The binder covers a mixed surface on a NUDIX hydrolase from Pseudomonadota: exposed hydrophobic side chains on strands and loops, a cluster of glutamates, and several scattered arginines.

Target sequence: MPRHVCNACGHIHYENPRLIVGCVAEWEDRILLCRRAIEPRHGFWTLPAGFMENGETTTQAAIRETHEEAGADIFVDAPFALISIAHINQVHLFYRGKLRGSNYAAGEESLEVYLFTPEEIPWENLAFRSVTLCLEHYLADRKDGRFGFHEAQLGPL

The starting design is a helical minibinder of 76 residues: MTLEEFAARLRAEGQRAVEEAKAKKDSSRVAELYRAFQRSARELKEFVRRRGLTGRSTRRIVQRFEINLPLLLDFF

Predicted starting complex, target first:
């Protein structure tokens, strides 16, 4: 396991993988996406997601990030996609969920928030491959009438 | 210089390095670029420590830097 030793104090700092948790959240037939206000990929669309913090469960992180980024409250249904991105030491975990109501508002990290029909999804303007992969699996499962759990890995292109 | 300004400078440096490697289609540099991003994250955390910065907004800036900078390599 990679480590960094602080020369000033001799303390060992562990450089652990980061867990990013988000949600594919529906309202009726539409999927909630956020347009990024921050770099990288400023202006591109993503799922509401962010860092899991100490002291919370993965479900709590998904709910908190959806509220912070999109001003939306959700019910979490089930874990949906787990995507390992080893070359950048990140794991992206996406839940399925539903909005409690049709209210949403862009948080400080979002330029805008919108409920897309599947046909409206801006595939060419999605911020990350994990988001694209997650949405592809989601729509395929929804068309089949059955949601599974999808595990995948992404490497350098 | 503020924390946000320092983070933005480090991020801009990383963005330029990634764009240069991408323009040359030099995917052999992905591991090296990631290690450089780790060094930049350590510089940012040291800046925070030396200035005694605390609180949620400080944690968010550092966490976002650590997560978002390596995502530049997603489309490499």
């Amino acid at each position: 396991m990679p480590r960094h030793v602080c020369n000033a104090c001799g303390h060992i700092h562990y450089e652990n993988p980061r867990l990013i948790v988000g949600c594919v959240a529906e309202w009726e037939d539409r999927i909630l996406l956020c347009r990024r206000a921050i770099e990288p990929r400023h202006g591109f669309w993503t799922l509401p997601a962010g860092f899991m913090e100490n002291g919370e469960t993965t479900t709590q992180a998904a709910i908190r990030e959806t509220h912070e980024e999109a001003g939306a409250d959700i019910f979490v249904d089930a874990p949906f996609a787990l995507i390992s991105i080893a070359h950048i030491n990140q794991v992206h975990l996406f839940y399925r969920g539903k909005l409690r109501g049709s209210n949403y508002a862009a948080g400080e990290e979002s330029l805008e928030v919108y409920l897309f029909t599947p046909e409206e999804i801006p595939w060419e303007n999605l911020a990350f491959r994990s988001v694209t992969l997650c949405l592809e699996h989601y729509l395929a499962d929804r068309k089949d009438g059955r949601f599974g759990f999808h595990e995948a890995q992404l490497g350098p292109l | 210089m503020t924390l946000e300004e320092f983070a933005a400078r480090l991020r801009a440096e990383g963005q330029r390095a990634v764009e240069e490697a991408k323009a040359k289609k030099d995917s052999s540099r992905v591991a090296e670029l990631y290690r450089a991003f780790q060094r930049s994250a350590r510089e940012l955390k040291e800046f925070v420590r030396r200035r005694g910065l605390t609180g949620r907004s400080t944690r968010r800036i550092v966490q976002r830097f650590e997560i978002n900078l390596p995502l530049l390599l997603d489309f490499f």

Its third helix supplies most of the initial contacts. Binder R56, R60 and R64 face target glutamates, while binder I67, P70, L71 and F75 rest against a surface that includes target F51, I88 and F128. The second helix lies alongside, reaching target E15 and N89.

All structures here are computed, and every verdict on binding is a prediction drawn from a modelled interface rather than a measurement. Each candidate makes one or two swaps in the baseline, the best design so far, and is compared with it.

## Candidate 1: N68Y and L72E

Modelled in complex with the target, the N68Y and L72E variant is seemingly a weaker binder. In the baseline, binder N68 hydrogen-bonds to target R36, and both N68 and L72 lie against target P40. The variant cannot be placed reliably, so its contacts are unknown. A bulky ring or a new charge may fit poorly beside the proline, but neither is tested alone. The starting design stays.

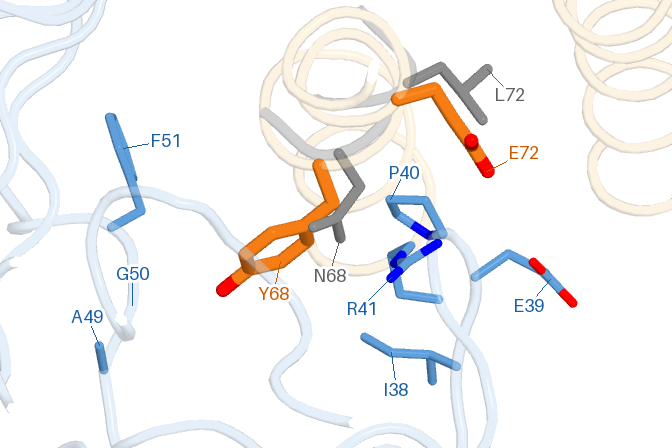
Binder swaps N68Y and L72E near target P40, R41 and F51, with old side chains in gray, new ones in orange and target residues in blue. In every panel, a dashed line is a polar contact in that particular model; the text counts only contacts that most of the models share.

## Candidate 2: S27K and D74T

The predicted effect of S27K with D74T on binding is strongly positive. On helix 2, the longer K27 settles against target L157, which serine only grazes. On helix 3, T74 keeps a backbone hydrogen bond to target R129 but gives up aspartate's salt bridge and packing there. Meanwhile, binder R11 and Q15 bring helix 1 against target E39 and P40. The broader footprint may outweigh the lost ion pair, though the credit cannot be divided. Both swaps enter the baseline.

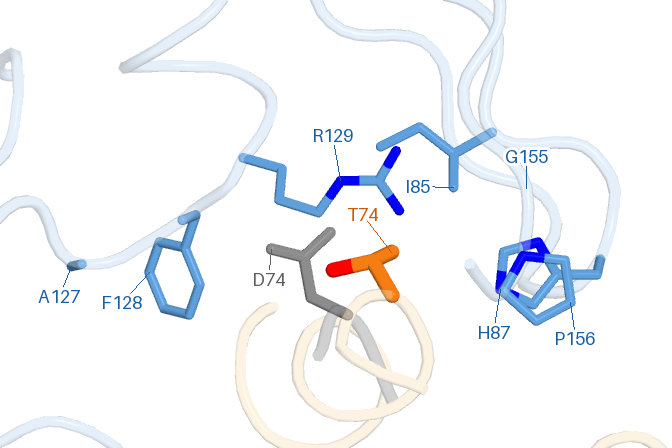
Binder swap D74T beside target A127, F128 and R129.

## Candidate 3: N68D

For N68D, predicted affinity goes up. Binder residue 68 still lies against target P40 and F128, and now also forms a salt bridge with target R36. Aspartate is nearly the same shape as asparagine, so it probably adds a complementary charge without disturbing the fit. The swap is carried forward.

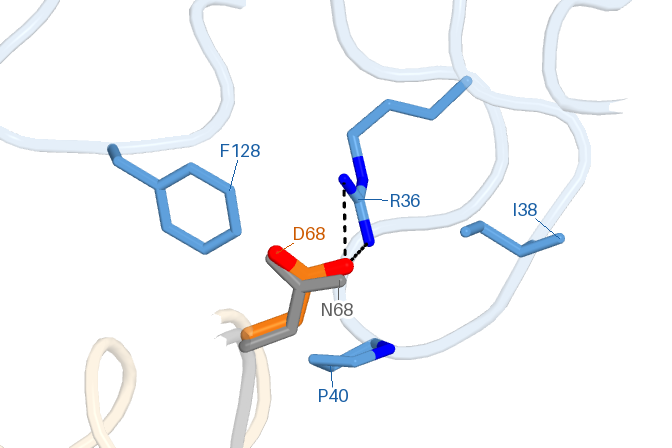
Binder swap N68D among target R36, I38, P40 and F128.

## Candidate 4: Q63D and F76I

The variant carrying Q63D and F76I appears to bind more strongly in the model. Binder D63 stays against target F51 but trades a hydrogen bond to target E53 for a potentially repulsive approach. That glutamate gains a salt bridge with binder R59. At the binder's tip, F76 only brushes target P156 and L157, whereas I76 makes a backbone-to-backbone hydrogen bond with L157. Either new link could explain the gain, and both swaps are kept.

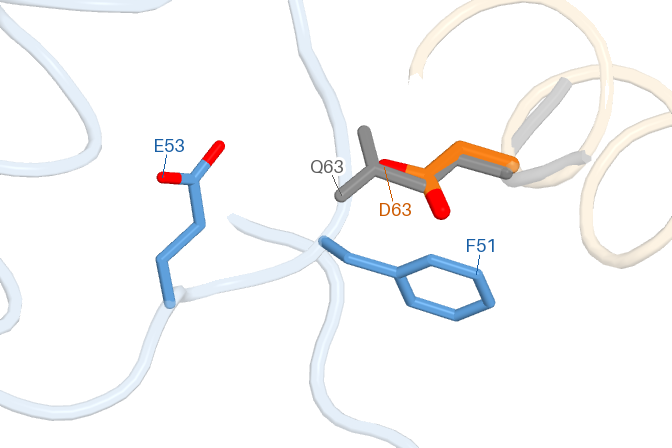
Binder swap Q63D next to target F51 and E53.

## Candidate 5: E66K

E66K has a negative effect on computed binding. On binder helix 3, E66 pairs with target R18 and leans on target F51. Lysine keeps the packing but sets a positive charge beside the arginine, and the bridge from binder R59 to target E53 also disappears. Turning attraction into repulsion is the likely cost, and E66 stays.

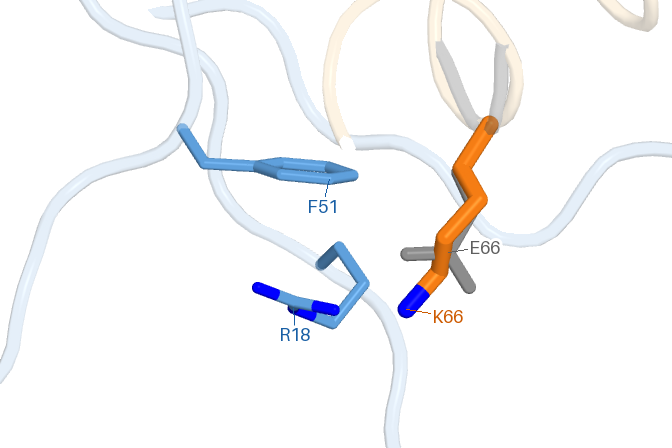
Binder swap E66K with target R18 and F51.

## Candidate 6: V30T and Q38H

With V30T and Q38H, expected affinity goes down. Both sit on binder helix 2. Residue 30 only skims target H87 either way, while H38 loses glutamine's hydrogen bond to target E15. Between them, binder Y34 loses some contact with target I88 and N89. The missing E15 bond is a plausible cause, though the more polar threonine may contribute. Neither swap is kept.

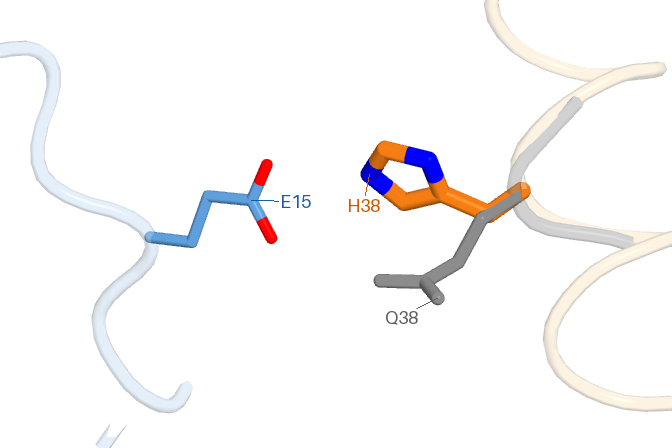
Binder swap Q38H opposite target E15.

## Candidate 7: V30I and F75M

Modelled with the target, the V30I and F75M variant seems no different as a binder. The larger I30 reaches target P156, whereas M75 keeps target R41 but loses the aromatic ring's contacts with F128 and R129. A packing gain may offset a packing loss, or both may matter little. The baseline is unchanged.

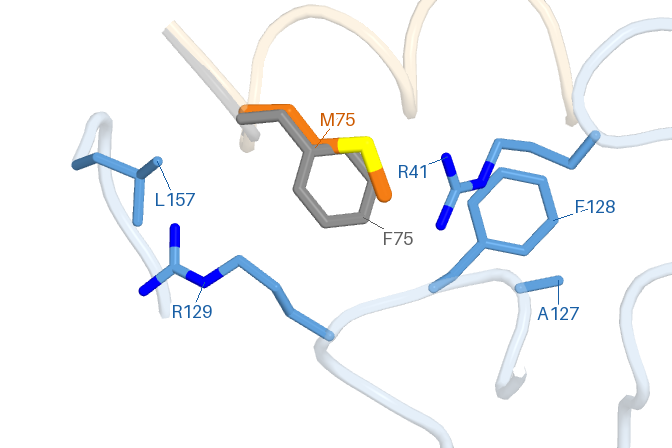
Binder swap F75M near target R41, F128 and R129.

## Candidate 8: Y34S and L72R

The effect of Y34S with L72R on binding is predicted to be strongly negative. In the baseline, binder Y34 packs and hydrogen-bonds at target I88 and N89, while binder L72 covers target P40 and R41. The variant has no trustworthy placement. Serine removes most of a large side chain, and arginine could repel target R41. Both candidates that put a charge at 72 leave the model uncertain, which casts suspicion on that position without isolating it. Both swaps are dropped.

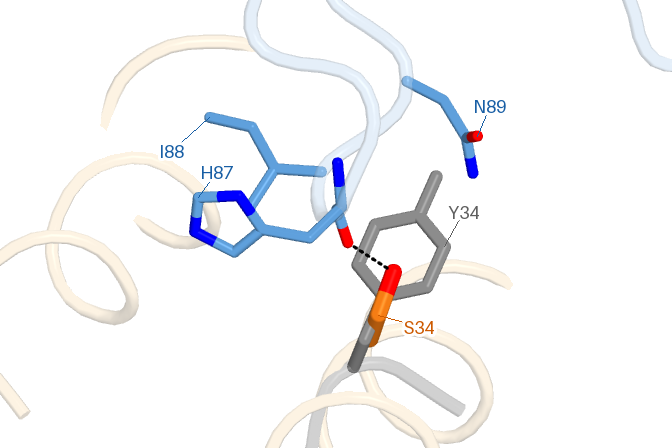
Binder swap Y34S beside target H87, I88 and N89.

## Candidate 9: D63G and L69S

For D63G with L69S, modelled affinity falls. Without a side chain, binder G63 nearly loses touch with target F51. Binder residue 69 has only marginal contact with target P40, as leucine or serine. Lost packing may be responsible, but glycine and serine also favor helices less than the residues they replace, so helix 3 may be less stable. The baseline stands.

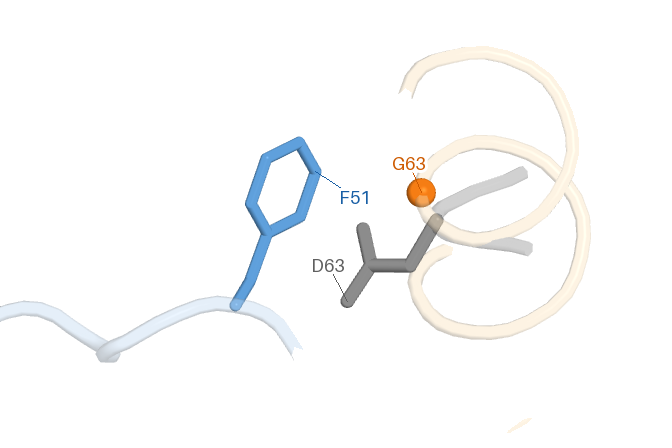
Binder swap D63G next to target F51.

## Candidate 10: R11A and K25G

The R11A and K25G variant seems to bind about as well as the baseline in the model. On helix 1, A11 still touches target E39, though it loses arginine's hydrogen bond to that backbone and its contact with P40. Binder Q15 moves its hydrogen bond from target E39 to the backbone of R41, perhaps compensating. Binder loop residue 25 makes no lasting target contact in either form. Neither swap is adopted.

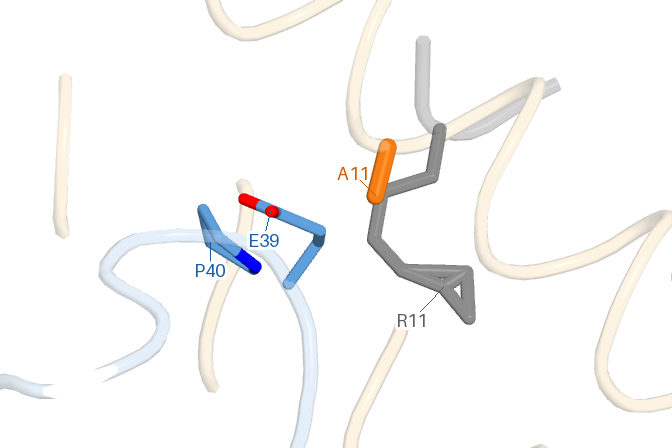
Binder swap R11A by target E39 and P40.

## Candidate 11: R64M

The computed effect of R64M on binding is negative. Binder R64 forms salt bridges with target E69 and E109, hydrogen-bonds to the backbone of A49 and lies along I38. Uncharged methionine merely rests on target P40, and some helix 1 contacts fade too. Arginine's polar network seems worth its proximity to the positive target R36, and it is retained.

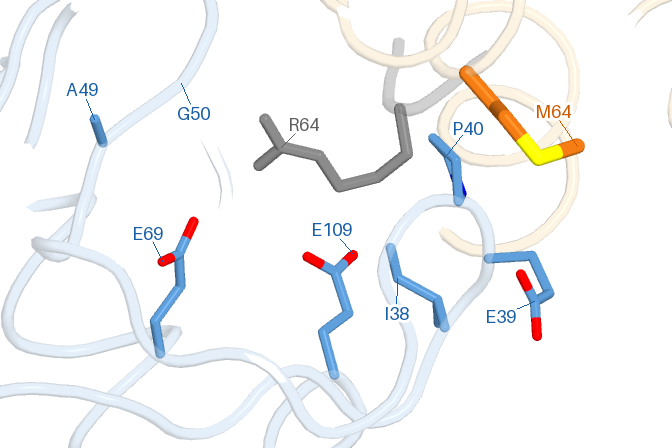
Binder swap R64M among target I38, P40, A49, E69 and E109.

## Candidate 12: V30A and I76L

With V30A and I76L, predicted affinity drops sharply. Binder A30 loses valine's faint contact with target H87, and L76 loses the backbone hydrogen bond to target L157. Hydrogen bonds from binder helix 1 to target E39 also vanish. Isoleucine's branching may help position the chain end, but these modest changes do not fully explain so large a drop. V30 and I76 remain.

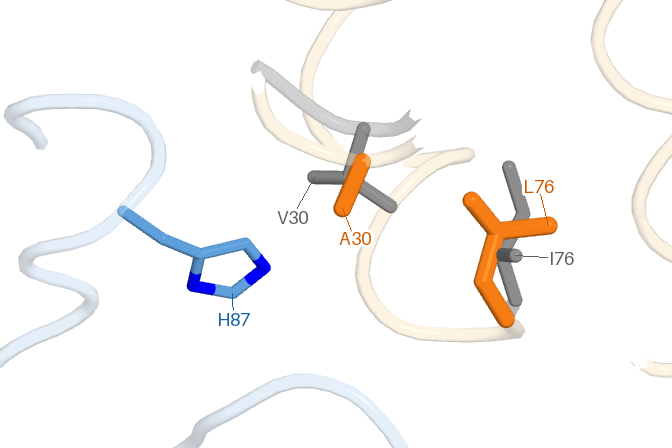
Binder swaps I76L and V30A, with target H87.

## Candidate 13: P70V

In the modelled complex, the P70V variant looks like a weaker binder. Proline and valine both sit against target I88, so the direct contact does not explain the result. Binder Y34 does lose its hydrogen bond to the I88 backbone. Proline may shape helix 3 in a way that suits neighboring contacts, and it stays in the baseline.

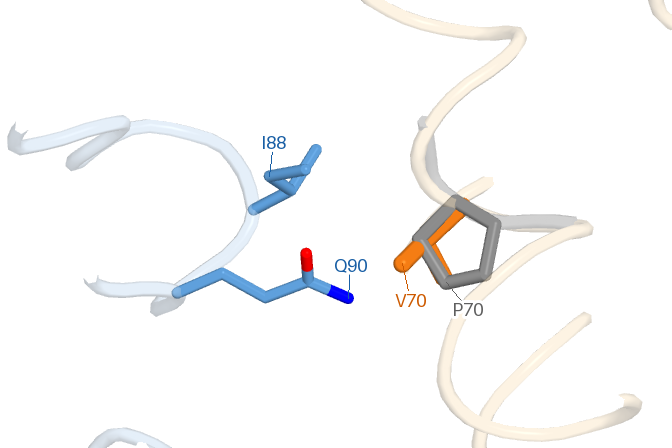
Binder swap P70V near target I88 and Q90.

## Candidate 14: R11H and Q15W

Together, R11H and Q15W have a strongly negative effect on predicted binding. Binder H11 keeps only packing against target E39, and W15 has no stable target contact, so both positions lose their hydrogen bonds to E39 and their hold on P40. Since alanine at 11 is tolerated in candidate 10, the bulky tryptophan is the likelier culprit, although histidine may carry its own cost. Neither is carried forward.

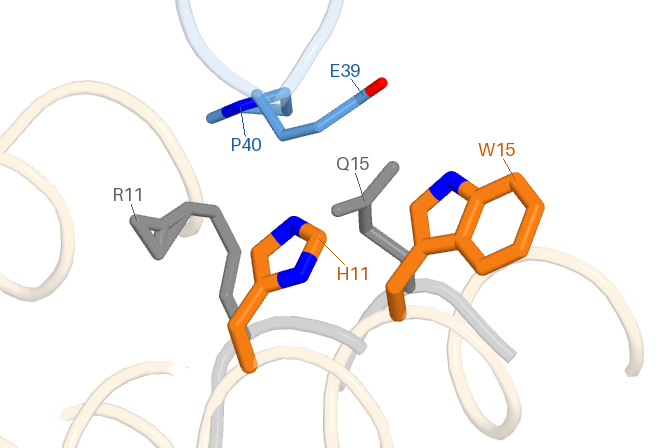
Binder swaps R11H and Q15W by target E39 and P40.

## Candidate 15: R60K

For R60K, expected affinity is flat. Binder R60 forms salt bridges with target E65, E68, E69 and E109, and lysine keeps those to E65 and E68. Both sit near the target's own R64. A positive charge facing this acidic cluster may matter more than arginine's wider reach. The baseline keeps R60.

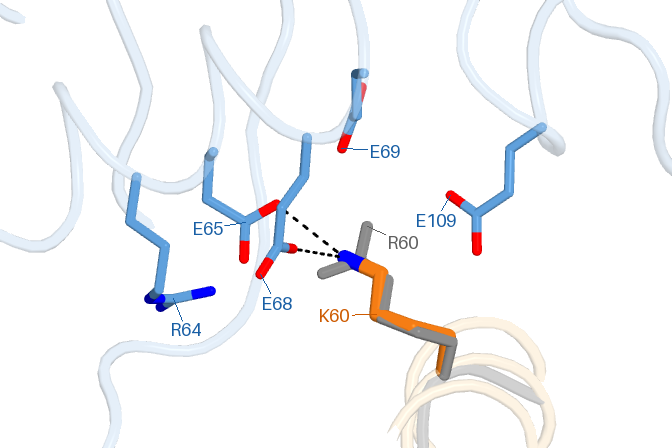
Binder swap R60K facing target R64, E65, E68, E69 and E109.

## Candidate 16: A12R and S57R

Modelled on the target, the A12R and S57R variant appears neither stronger nor weaker. Binder residue 12 has no regular partner before or after. On helix 3, R57 gains a salt bridge to target E108 where serine has no stable contact. An ion pair at the rim competes with water, which may explain the lack of benefit. Both swaps are set aside.

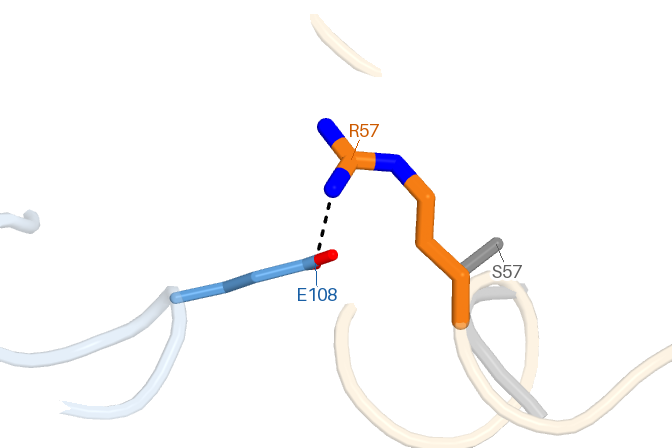
Binder swap S57R with target E108.

## Candidate 17: A12R

The predicted effect of A12R alone is neutral. Neither alanine nor arginine at this helix 1 position engages the target consistently. This suggests that A12R is not masking a gain from S57R in the previous candidate. The baseline is unchanged.

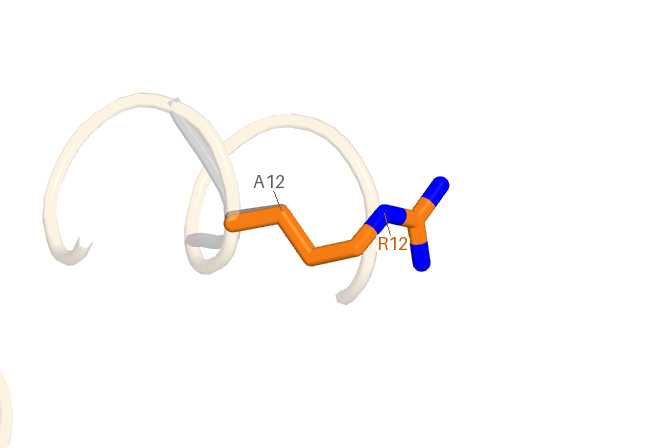
Binder swap A12R, with no target residue close enough to be drawn.

## Candidate 18: Y34V

With Y34V, computed affinity holds about level. Binder V34 still packs against target I88 but gives up tyrosine's hydrogen bonds and its contact with N89. Hydrophobic cover of I88 may therefore be enough here. The loss in candidate 8 could reflect serine's inability to supply that cover, the accompanying L72R, or both. Y34 is retained.

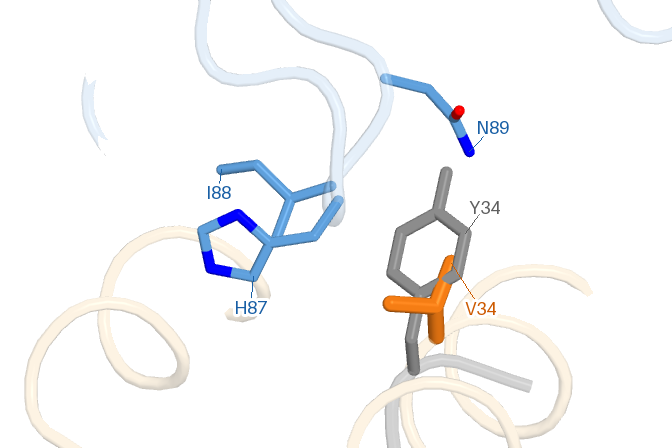
Binder swap Y34V beside target H87, I88 and N89.

## What the predictions favor

The best design overall is candidate 4, which carries S27K, Q63D, N68D, D74T and F76I. Its interface is modelled with confidence, and it is predicted to bind far better than the start.

Final sequence: MTLEEFAARLRAEGQRAVEEAKAKKDKSRVAELYRAFQRSARELKEFVRRRGLTGRSTRRIVDRFEIDLPLLLTFI

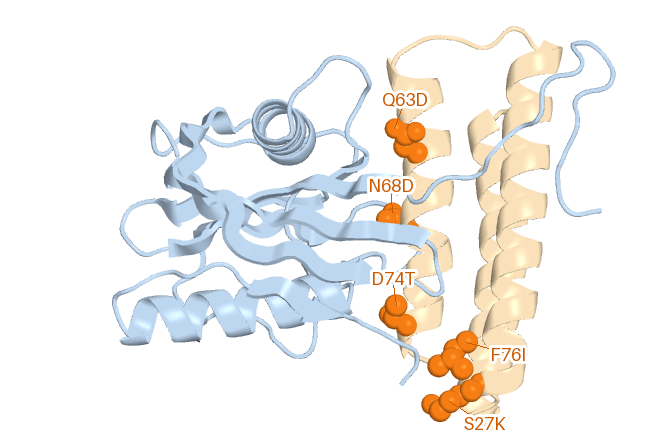
The whole final complex, with the target in pale blue, the binder in pale orange and side chains that differ from the start as orange spheres.

The predictions favor a third helix whose charges complement the target's. Binder positions 56, 59, 60 and 64 present positive side chains to the target's glutamates, with lysine acceptable at 60. Acidic residues at binder 66 and 68 answer target R18 and R36. Single swaps give the clearest support for these charge preferences at 64, 66 and 68.

The same helix supplies hydrophobic packing through I67, P70, L71, L72, L73 and F75, although 67, 71 and 73 are never varied. Proline is preferred to valine at 70. Around this core, the models favor binder K27 together with T74, and D63 together with I76. They also appear to favor hydrogen-bonding glutamines at binder 15 and 38, and a side chain at 34 that can cover target I88.

The changes to avoid in the binder are reversing the charge at 66 and removing it at 64. Paired swaps also warn, less specifically, against a charge at 72, a bulky aromatic at 15 or 68, glycine at 63 with serine at 69, and alanine at 30 with leucine at 76.